A paired antibody domain on the sensing face of an AraC-type protein: substitutions at a mixed, charged surface

The surface covered here belongs to an AraC-type arabinose-binding/dimerisation domain-containing protein from Betaproteobacteria, and the chain shown may be one domain of it. It combines strands and loops. On the strands lie charged Glu20, Arg24 and Arg90, with Ser25, Trp26, Leu32, Phe39 and Asn92 nearby. The loops add Asp33, Thr34, His35, Thr36, His37, Pro38 and, further off, Pro74. A binder therefore meets charge, aromatic surface and exposed loop backbone together.

Target: MSAVTFPEFKAAALARGYDEVIERSWQPLVALDTHTHPFSVEALVVQGEMWLTVDTQTRHLRPGDRFDLAHDVPHAERYGSEGATYWVARRNAAAAAS

The binder is an antibody Fv. Its heavy chain (H:) covers the loops from Asp33 to Thr36 and reaches Pro74, while its light chain (L:) covers the strands and Pro38. Binder residues carry these prefixes and are numbered sequentially along each chain.

Starting design: VH: QVQLQQSRAELARPGASVKMSCKASGYTFTMFSMQWVKQRPGQALEWIGYIDPKNGRTKNNQKFKDKATLTADKSSSTAYMQLSSLTSDDSAVYYCARGQPSMDYWGQGTTLTVSS VL: DIVLTQSPAILSVTPGDSVSLSCRASQSVQDVLHWYQQRSHESPRLLITYAKYLDSGIPSRFSGNGSGTDFTLNINSVETEDFGMYFCQQSYLEPYTFGGGTKLEIK

Predicted starting complex, target first:
């Protein structure tokens, strides 16, 4: 298992056609109620832990875990006592119908 | 199509309470937060808070903690905001707006006038 | 509270001009910054979310950029229907806050 760096993650994501790749950090115990965004994401948790809820299912995510969300999918997030950091690649969605 | 239909303009005296409504259609009401925003003429927009209609959970701007009470009725797809202990500073247009982190659909607004 | 300062307060232009509107945050909001348009006597309308992503149905002459504390809304070749108020809004930290607005008016 190789350690992935942010530049390596970013380069790979851009090569796969993602539009933007960023590092995002959240403070301890942050809770984000249900929200959406117009872009799809693929992410890799690199520090701390979080819980991602989509519909009625919650996933516990720790360093090394990956998650993805299609554009406009409602989801909620909760962050652990040390917060969390993930690297996220974003891709602009096709225009939403409805 | 998504629509948010707000209740009619209100005229109230100081000290009274009013309850405004925001009826949603064109989407699944429980899948999106409903936010409330205050706009006075010549003033910045102010975020009042939001409600998650699935479970009734709310978050309020501290400035409005004792002023505004947010509720929702799932069966009628309607969000409500009650404003209490009215003063002239509460005279404004009040909007409901769907979603977060941004607000992608807005109601037409309800004008509240508080006068003695 | 995070203060959003918009400039200029008023921007007078002729249709066809290209303009940039500024929004500056008192502390980082990362990219959780949104832009709204409000025409005279109308409700606000979402233009851009997450600093640069156009809402559905918004003309491509609108664009946004920025991250952290400095954000810009661009309008390439202003149309007559673009005149009105423009607000930025952050939802990175509660309470959510709005800028004071920029009025785009006909010269």
């Amino acid at each position: 298992m190789s350690a992935v760096t942010f530049p390596e993650f970013k380069a790979a994501a851009l090569a796969r056609g993602y539009d933007e790749v960023i590092e995002r950090s959240w403070q301890p115990l942050v809770a984000l109620d249900t929200h959406t965004h117009p872009f799809s994401v693929e992410a890799l948790v690199v520090q701390g832990e979080m819980w991602l809820t989509v519909d009625t299912q919650t996933r516990h995510l720790r360093p090394g875990d990956r998650f993805d969300l299609a554009h406009d999918v409602p989801h909620a997030e909760r962050y652990g006592s040390e917060g969390a950091t993930y690297w996220v690649a974003r891709r602009n969605a096709a225009a939403a119908a409805s | 199509q998504v629509q948010l239909q707000q209740s009619r303009a209100e005229l109230a005296r100081p000290g009274a309470s009013v309850k405004m409504s925001c009826k949603a259609s064109g989407y699944t009401f429980t899948m999106f937060s409903m936010q409330w925003v205050k706009q006075r003429p010549g003033q910045a927009l102010e975020w009042i808070g939001y409600i998650d209609p699935k479970n009734g959970r709310t978050k309020n701007n501290q400035k409005f903690k004792d002023k505004a009470t947010l509720t929702a009725d799932k069966s009628s797809s309607t969000a409500y905001m009650q404003l209490s202990s009215l003063t002239s500073d509460d005279s404004a247009v009040y909007y409901c707006a769907r979603g977060q982190p941004s607000m992608d659909y807005w109601g037409q607004g309800t004008t509240l006038t508080v006068s003695s | 509270d995070i203060v959003l300062t918009q400039s200029p307060a008023i921007l007078s232009v002729t249709p066809g001009d290209s303009v940039s509107l500024s929004c500056r945050a008192s502390q980082s909001v990362q990219d959780v910054l949104h832009w709204y348009q409000q025409r005279s006597h109308e409700s606000p309308r979402l233009l851009i979310t997450y600093a640069k992503y156009l809402d559905s149905g918004i003309p491509s002459r609108f664009s946004g950029n920025g991250s952290g504390t400095d954000f810009t809304l661009n309008i390439n070749s202003v149309e007559t229907e673009d005149f009105g108020m423009y607000f930025c809004q952050q939802s990175y930290l509660e309470p959510y806050t709005f800028g004071g607005g920029t009025k785009l008016e006909i010269k």

All structures and all effects on binding described here are computed by a prediction model; none is measured in a laboratory.

1. The first candidate combines H:p.Met31Lys, H:p.Pro101Thr, H:p.Ser102Ile and L:p.Leu93Gln. It is a far poorer predicted binder than the starting design, which remains the running best. In that design H:Met31, in CDR-H1, lies against target Pro74, and H:Pro101, in CDR-H3, against target His35. H:Ser102 and L:Leu93 have no steady target contact. The candidate's own pose is too uncertain to read. Charged lysine probably suits the nonpolar proline less well than methionine, but the four effects cannot be separated.

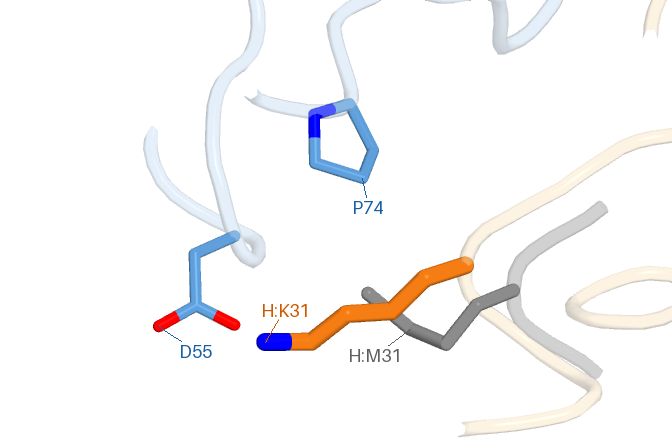
Close-up of H:p.Met31Lys, with the old side chain in gray, the new one in orange and target residues Asp55 and Pro74 in blue. These views use one predicted model apiece and draw its polar contacts as dashes; only those that persist from model to model count as bonds in the text.

2. Next come H:p.Asp52His, L:p.Asp31Gln, L:p.Tyr50Leu and L:p.Tyr53Phe. The predicted effect is strongly negative, and the running best stands. There, L:Asp31 in CDR-L1 forms salt bridges with target Arg24 and Arg90, despite the like charge of Glu20 close by. In CDR-L2, L:Tyr50 covers His37 and Phe39, while L:Tyr53 hydrogen-bonds to Glu20 and lies on Pro38, Phe39 and Asn92. H:Asp52 only grazes Thr34. Glutamine has no charge to pair with the arginines, and phenylalanine lacks the tyrosine hydroxyl; either loss may contribute, though no reliable pose shows it.

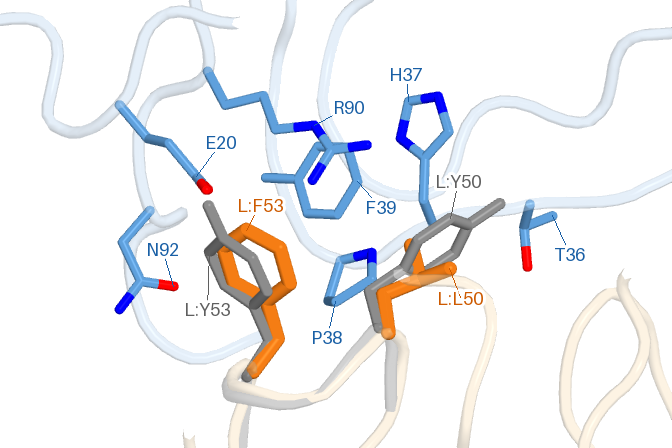
Close-up of L:p.Tyr53Phe and L:p.Tyr50Leu, the variant laid onto the earlier design's pose, near target Glu20, His37, Phe39 and Arg90.

3. Two heavy-chain substitutions, H:p.Asp52Asn and H:p.Gln100His, make up this candidate. It is a poorer predicted binder, so neither is carried forward. In the running best, the side chain of H:Gln100, in CDR-H3, hydrogen-bonds to the backbone of target Thr34 and rests on His35, and its own backbone pairs with that of Thr36. H:Asp52, in CDR-H2, has only a marginal contact with Thr34. The new contacts are not resolved with confidence, so the result has no clear structural explanation.

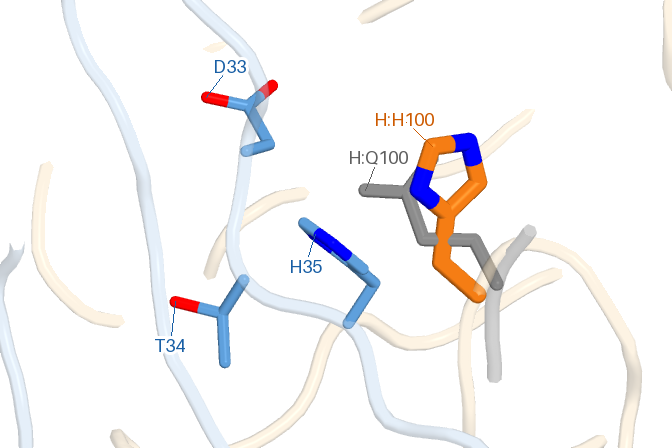
Close-up of H:p.Gln100His with target Asp33, Thr34 and His35.

4. Here H:p.Gln100Phe and H:p.Pro101Leu alter CDR-H3, while L:p.Val32Ile and L:p.Ser91Gly alter CDR-L1 and CDR-L3. The predicted effect is negative, and the running best is unchanged. H:Gln100 starts with its polar contact to Thr34, and H:Pro101 with its contact to His35; L:Val32 only brushes Arg24, and L:Ser91 has no steady contact. Phenylalanine's side chain cannot hydrogen-bond, which may cost the link to the Thr34 backbone. The pose is uncertain, however, and three other changes share the result.

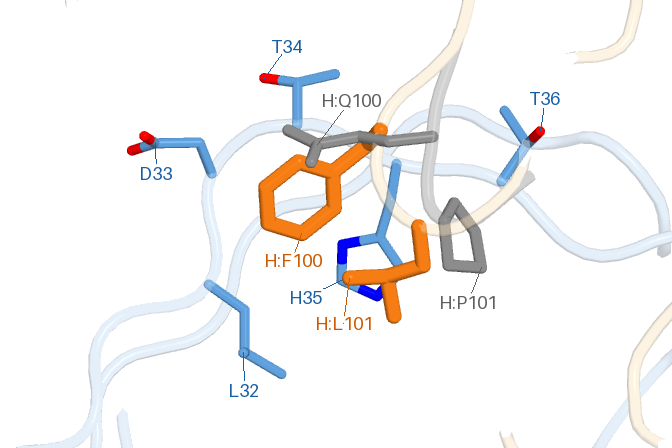
Close-up of H:p.Gln100Phe and H:p.Pro101Leu, the variant laid onto the earlier design's pose, near target Asp33, Thr34, His35 and Thr36.

5. Four light-chain substitutions come together: L:p.Asp31Leu, L:p.Lys52Asp, L:p.Tyr53Gly and L:p.Tyr92Glu. This is a far poorer predicted binder, and none of them is kept. In the running best, L:Lys52 forms a salt bridge with target Glu20, L:Asp31 pairs with Arg24 and Arg90, L:Tyr53 contacts Glu20 and its neighbours, and L:Tyr92 lightly meets Trp26. Aspartate at L:52 would set negative charge against negative Glu20, a likely part of the loss. No dependable pose is available to apportion it.

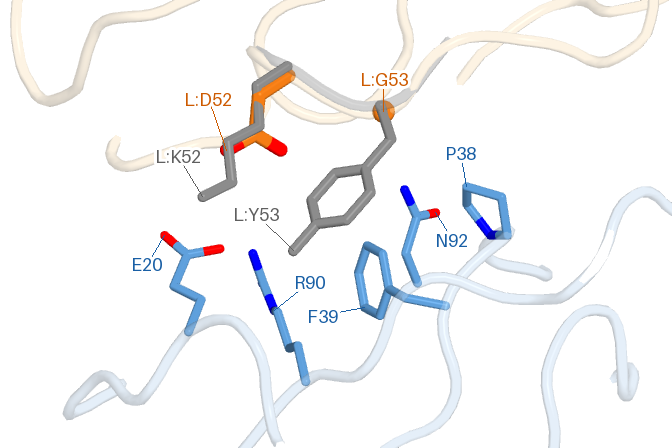
Close-up of L:p.Tyr53Gly and L:p.Lys52Asp, the variant laid onto the earlier design's pose, near target Glu20, Pro38, Phe39 and Arg90.

6. H:p.Gln100His returns, now beside H:p.Met31Leu. The candidate is predicted to bind about as well as the running best, which stays in place. H:Leu31 keeps the contact with target Pro74, as one nonpolar side chain replaces another. H:His100 rests on Leu32 and His35, and its side chain hydrogen-bonds to the backbone of Asp33 instead of Thr34; the backbone pairing with Thr36 persists. H:Asp52 gains a hydrogen bond to Thr34. This exchange of similar contacts is consistent with the level outcome.

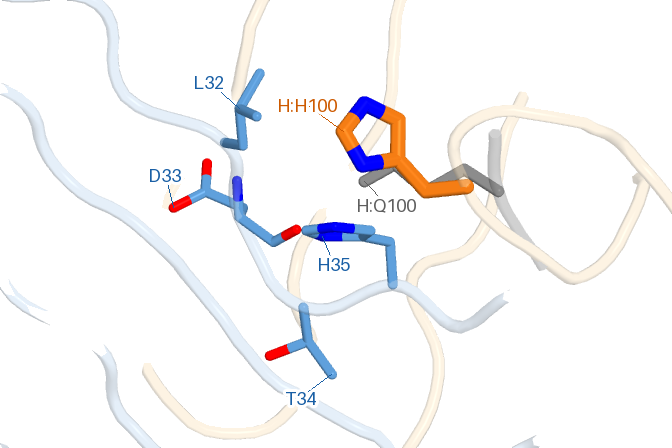
Close-up of H:p.Gln100His with target Leu32, Asp33, Thr34 and His35.

7. This candidate carries H:p.Met31Ile, H:p.Asp52Asn, H:p.Gln100His and L:p.Val32Ile. It is a better predicted binder, and all four substitutions pass into the new running best. H:Ile31 still covers target Pro74, and H:Asn52 touches Asp33 and Thr34 lightly. H:His100 lies on Asp33 and His35 while keeping both the hydrogen bond to the Thr34 backbone and the backbone pairing with Thr36. L:Ile32 now reaches Trp26, where valine only brushed Arg24. The larger nonpolar side chain plausibly helps there, but the gain belongs to the set.

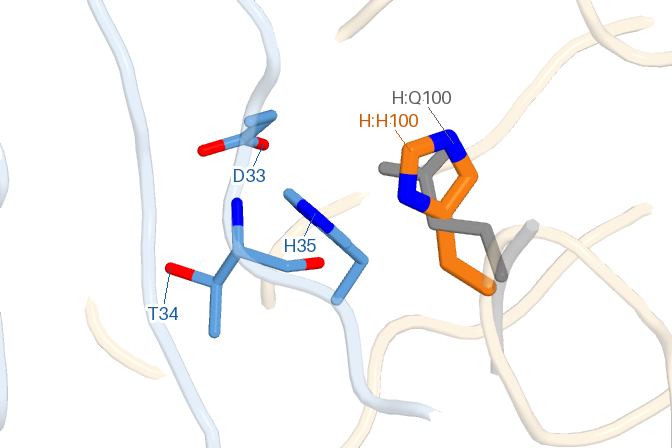
Close-up of H:p.Gln100His with target Asp33, Thr34 and His35.

8. The substitutions are H:p.Phe32Met, H:p.Lys54Leu, L:p.Ile32Val and L:p.Thr49Ser. Measured against the new running best, the predicted effect is negative, and that design is retained. H:Met32, in CDR-H1, still covers target Thr36, but H:Leu54 loses a faint contact with Asp55. L:Val32 falls back from Trp26 to a light touch on Arg24, and L:Ser49, in the framework, has less contact with Pro38 than threonine had. The hydrogen bond from L:Gln30 to the Ser25 backbone and the contact between L:Tyr92 and Trp26 also disappear. Smaller side chains at L:32 and L:49 may explain part of this.

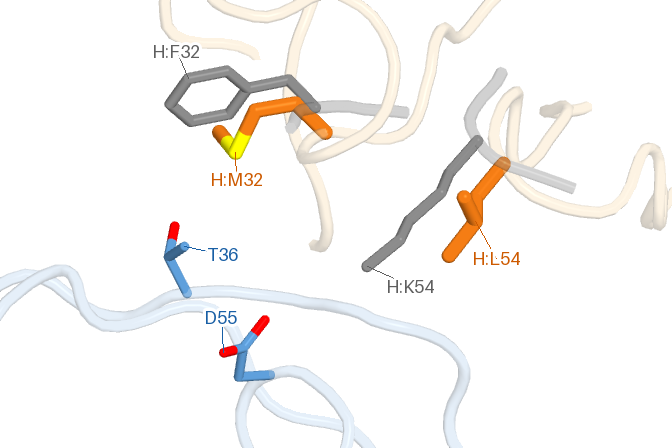
Close-up of H:p.Phe32Met and H:p.Lys54Leu with target Thr36 and Asp55.

9. H:p.Asn52Phe, H:p.His100Phe, H:p.Pro101Thr and L:p.Ile32Val form the next set. The result is a far poorer predicted binder, and the running best holds. At stake are the contacts of H:His100 with target Asp33, Thr34, His35 and Thr36, that of H:Pro101 with His35, and that of L:Ile32 with Trp26. Phenylalanine at H:100 again offers no polar side-chain group to the Thr34 backbone, a possible weakness. The uncertain pose leaves the shares of the four changes open.

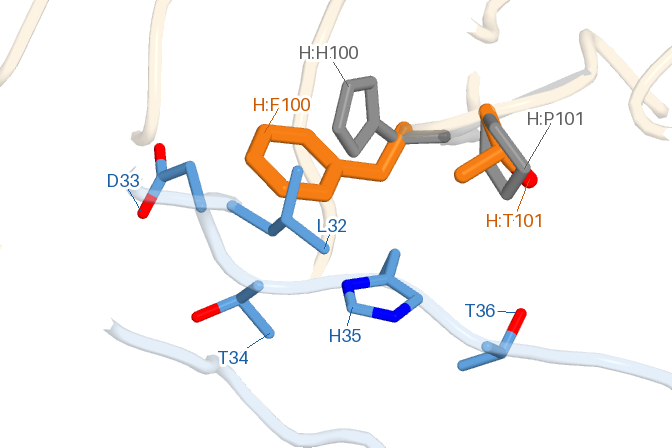
Close-up of H:p.His100Phe and H:p.Pro101Thr, the variant laid onto the earlier design's pose, near target Asp33, Thr34, His35 and Thr36.

10. Only the light chain changes, through L:p.Asp31Lys and L:p.Tyr50Arg. The predicted effect is strongly negative, so the running best keeps both original residues. L:Asp31 pairs with target Arg24 and Arg90, and L:Tyr50 covers His37 and Phe39. Both substitutions bring positive charge to a region that already holds two arginines, so repulsion is a reasonable inference. The new arrangement itself is not predicted reliably.

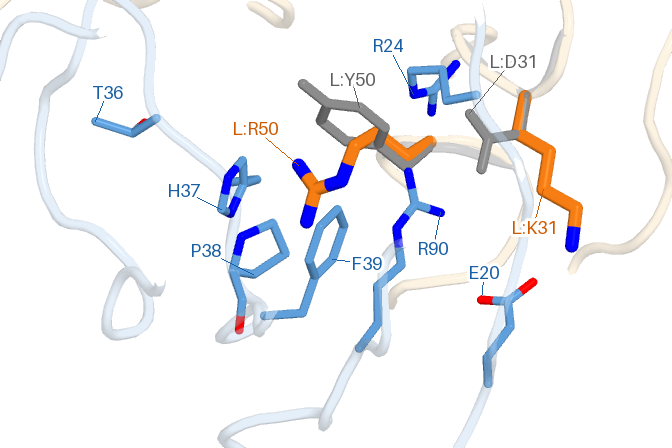
Close-up of L:p.Tyr50Arg and L:p.Asp31Lys, the variant laid onto the earlier design's pose, near target Arg24, His37, Phe39 and Arg90.

11. H:p.Phe32Leu in CDR-H1 is paired with H:p.Tyr50Pro in CDR-H2. Together they give a far better predicted binder, and both enter the new running best. H:Leu32 shifts its contact from target Thr36 to Thr34 and His35, and H:His100 gains contact with Leu32. There are losses too: H:Pro50 no longer meets Asp33, the backbone pairing of H:His100 with Thr36 goes, and L:Tyr53 leaves Pro38. The contact changes are mixed and do not account for so large a gain, nor do they show which substitution matters more.

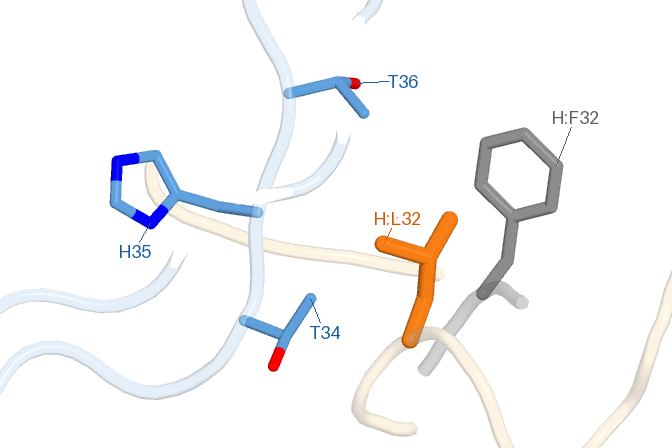
Close-up of H:p.Phe32Leu with target Thr34, His35 and Thr36.

12. H:p.Ser33Lys joins L:p.Asp31Ser, L:p.Tyr53Val and L:p.Leu93Ile. It is a far poorer predicted binder than the running best, which is kept. There, L:Tyr53 hydrogen-bonds to target Glu20 and covers Phe39, Arg90 and Asn92, and L:Asp31 makes its salt bridges with Arg24 and Arg90. H:Ser33 only skims Thr34, and L:Leu93 has no steady contact. Valine cannot hydrogen-bond to Glu20, and serine carries no charge for the arginines, so both may hurt. The pose is too doubtful to confirm either.

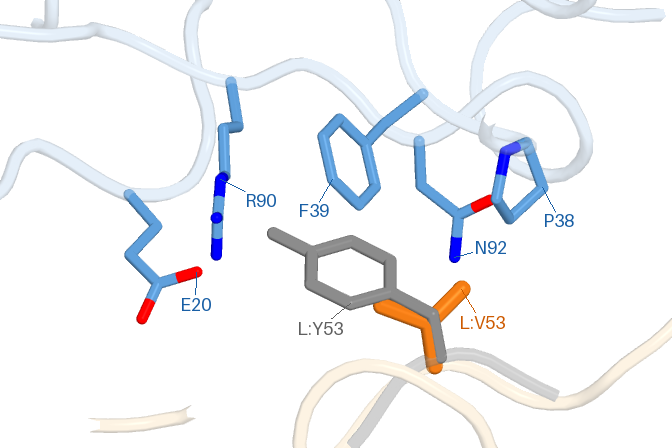
Close-up of L:p.Tyr53Val, the variant laid onto the earlier design's pose, near target Glu20, Phe39, Arg90 and Asn92.

13. In this pair, L:p.Tyr50Glu is joined by L:p.Tyr92Trp. The predicted effect is strongly negative, and the running best is unaltered. The pose is readable this time: L:Glu50 stays against target Phe39 and forms a salt bridge with Arg90, but loses His37. L:Trp92 keeps the contact with Trp26, while L:Gln30 loses its hydrogen bond to the Ser25 backbone. Losing tyrosine's aromatic surface at L:50 may outweigh the added salt bridge, though the contacts only partly explain so large a drop.

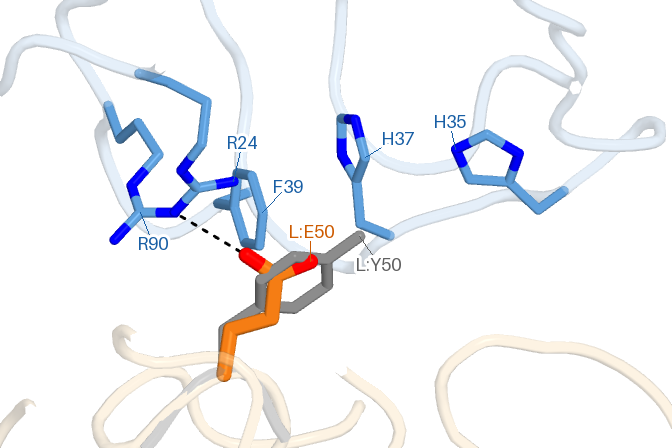
Close-up of L:p.Tyr50Glu with target His37, Phe39 and Arg90.

14. Two CDR-L1 substitutions, L:p.Gln30Met and L:p.Ile32Thr, are made together. The candidate is a poorer predicted binder, and the running best continues. L:Gln30 hydrogen-bonds to target Arg24 and to the Ser25 backbone; L:Met30 merely lies on Arg24. L:Ile32 covers Arg24 and Trp26, whereas L:Thr32 only grazes Arg24, and L:Tyr92 also leaves Trp26. Methionine's lack of a polar amide and threonine's smaller nonpolar surface both fit the decline.

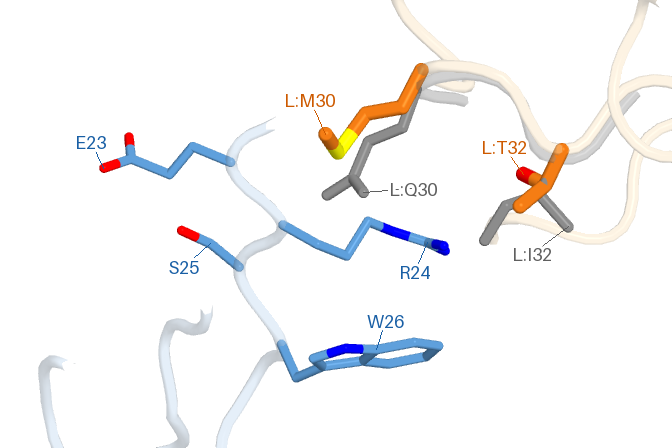
Close-up of L:p.Gln30Met and L:p.Ile32Thr with target Arg24, Ser25 and Trp26.

15. H:p.Leu32Ala appears with L:p.Leu93Gln. This is a far poorer predicted binder, so the running best retains both leucines. H:Ala32 loses the contacts with target Thr34 and His35, and H:Ile31 comes away from Pro74. H:His100 loses Leu32 and Asp33, although its backbone pairing with Thr36 returns. Position L:93 has no steady target contact before or after. Alanine is probably too small to fill leucine's place.

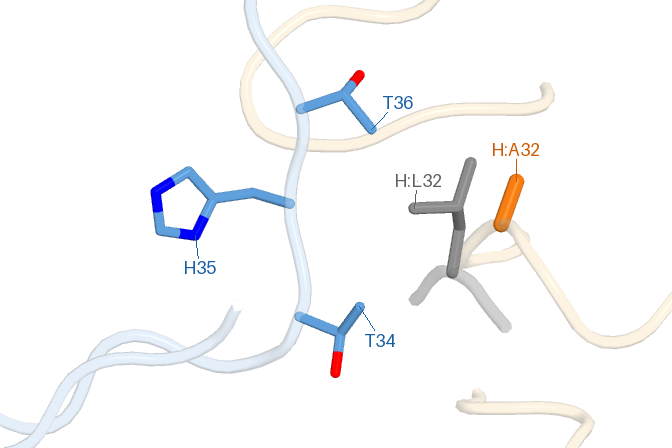
Close-up of H:p.Leu32Ala with target Thr34, His35 and Thr36.

16. H:p.Leu32Ala is now combined with L:p.Ile32Leu. Once more the predicted effect is strongly negative, and the running best stays. H:Ala32 has no steady target contact, and H:Ile31 again loses Pro74, while L:Leu32 keeps target Arg24 and Trp26. Since H:p.Leu32Ala is shared with the preceding candidate and the light-chain partner differs, the small alanine is the likelier source of the loss, though it is never tested alone.

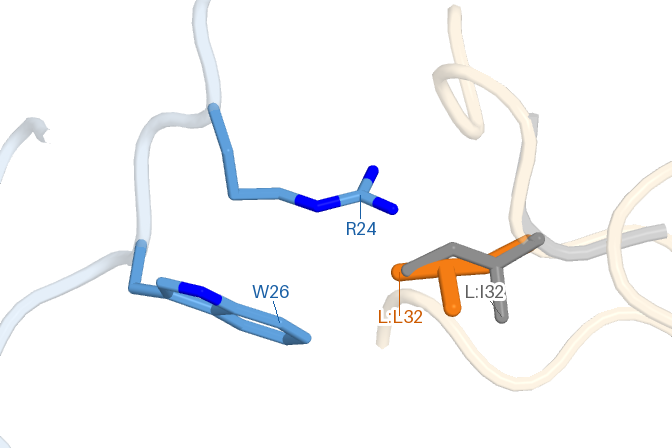
Close-up of L:p.Ile32Leu with target Arg24 and Trp26.

17. The light chain takes L:p.Ile32Leu, L:p.Tyr50Arg, L:p.Tyr92Asp and L:p.Leu93Val. The set makes a far poorer predicted binder, and the running best is not replaced. In it, L:Tyr50 covers target His37 and Phe39, L:Tyr92 covers Trp26, and L:Ile32 covers Arg24 and Trp26. Arginine at L:50 would bring positive charge near Arg90, a plausible penalty. The pose is not trustworthy enough to divide the effect.

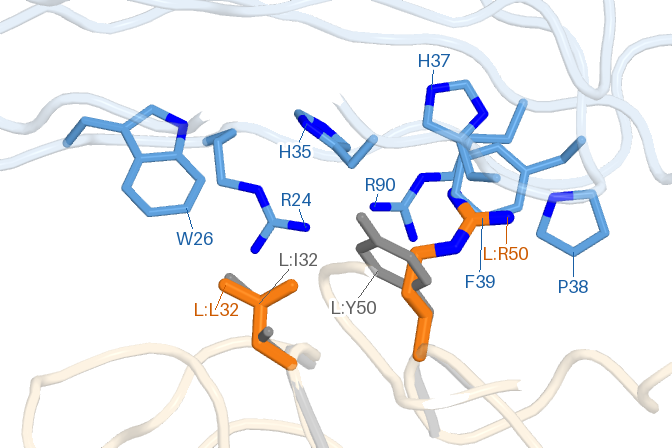
Close-up of L:p.Tyr50Arg and L:p.Ile32Leu, the variant laid onto the earlier design's pose, near target Trp26, His37, Phe39 and Arg90.

The best design overall is the candidate from paragraph 11, a far better predicted binder than the starting design. It carries H:Ile31, H:Leu32, H:Pro50, H:Asn52, H:His100 and L:Ile32.

Final design: VH: QVQLQQSRAELARPGASVKMSCKASGYTFTILSMQWVKQRPGQALEWIGPINPKNGRTKNNQKFKDKATLTADKSSSTAYMQLSSLTSDDSAVYYCARGHPSMDYWGQGTTLTVSS VL: DIVLTQSPAILSVTPGDSVSLSCRASQSVQDILHWYQQRSHESPRLLITYAKYLDSGIPSRFSGNGSGTDFTLNINSVETEDFGMYFCQQSYLEPYTFGGGTKLEIK

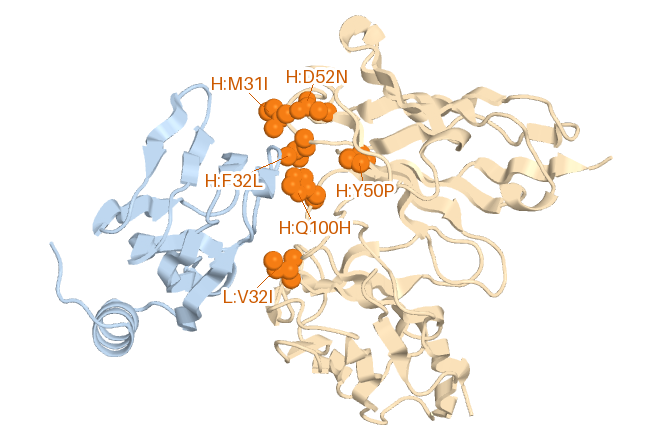
The whole final complex, with the target in pale blue, the binder in pale orange and the side chains that differ from the start as orange spheres.

What this target wants from a binder can be stated only as what the predictions favor. On the heavy chain, they favor a nonpolar side chain at H:31 against target Pro74, where methionine, leucine and isoleucine all keep the contact. At H:32, leucine against Thr34 and His35 belongs to the best design, and alanine is best avoided. At H:100, a polar side chain able to reach the loop backbone is preferred: histidine serves in the best design, though its effect varies with its partners, and both sets with phenylalanine do worse. Proline at H:101 is worth keeping against His35, since every set that replaces it loses ground.

On the light chain, the predictions favor matching charge: aspartate at L:31 for Arg24 and Arg90, and lysine at L:52 for Glu20. Tyrosines at L:50, L:53 and L:92 cover His37, Phe39 and Trp26 and their neighbours, and every set that replaces one is far poorer. Glutamine at L:30 supplies hydrogen bonds, and isoleucine at L:32 reaches Trp26 better than valine or threonine. Positive charge near the two arginines, negative charge near Glu20 and undersized side chains at H:32 are the things to avoid. Most of these lessons rest on substitutions made together, so they are guides for single-change tests, not settled rules.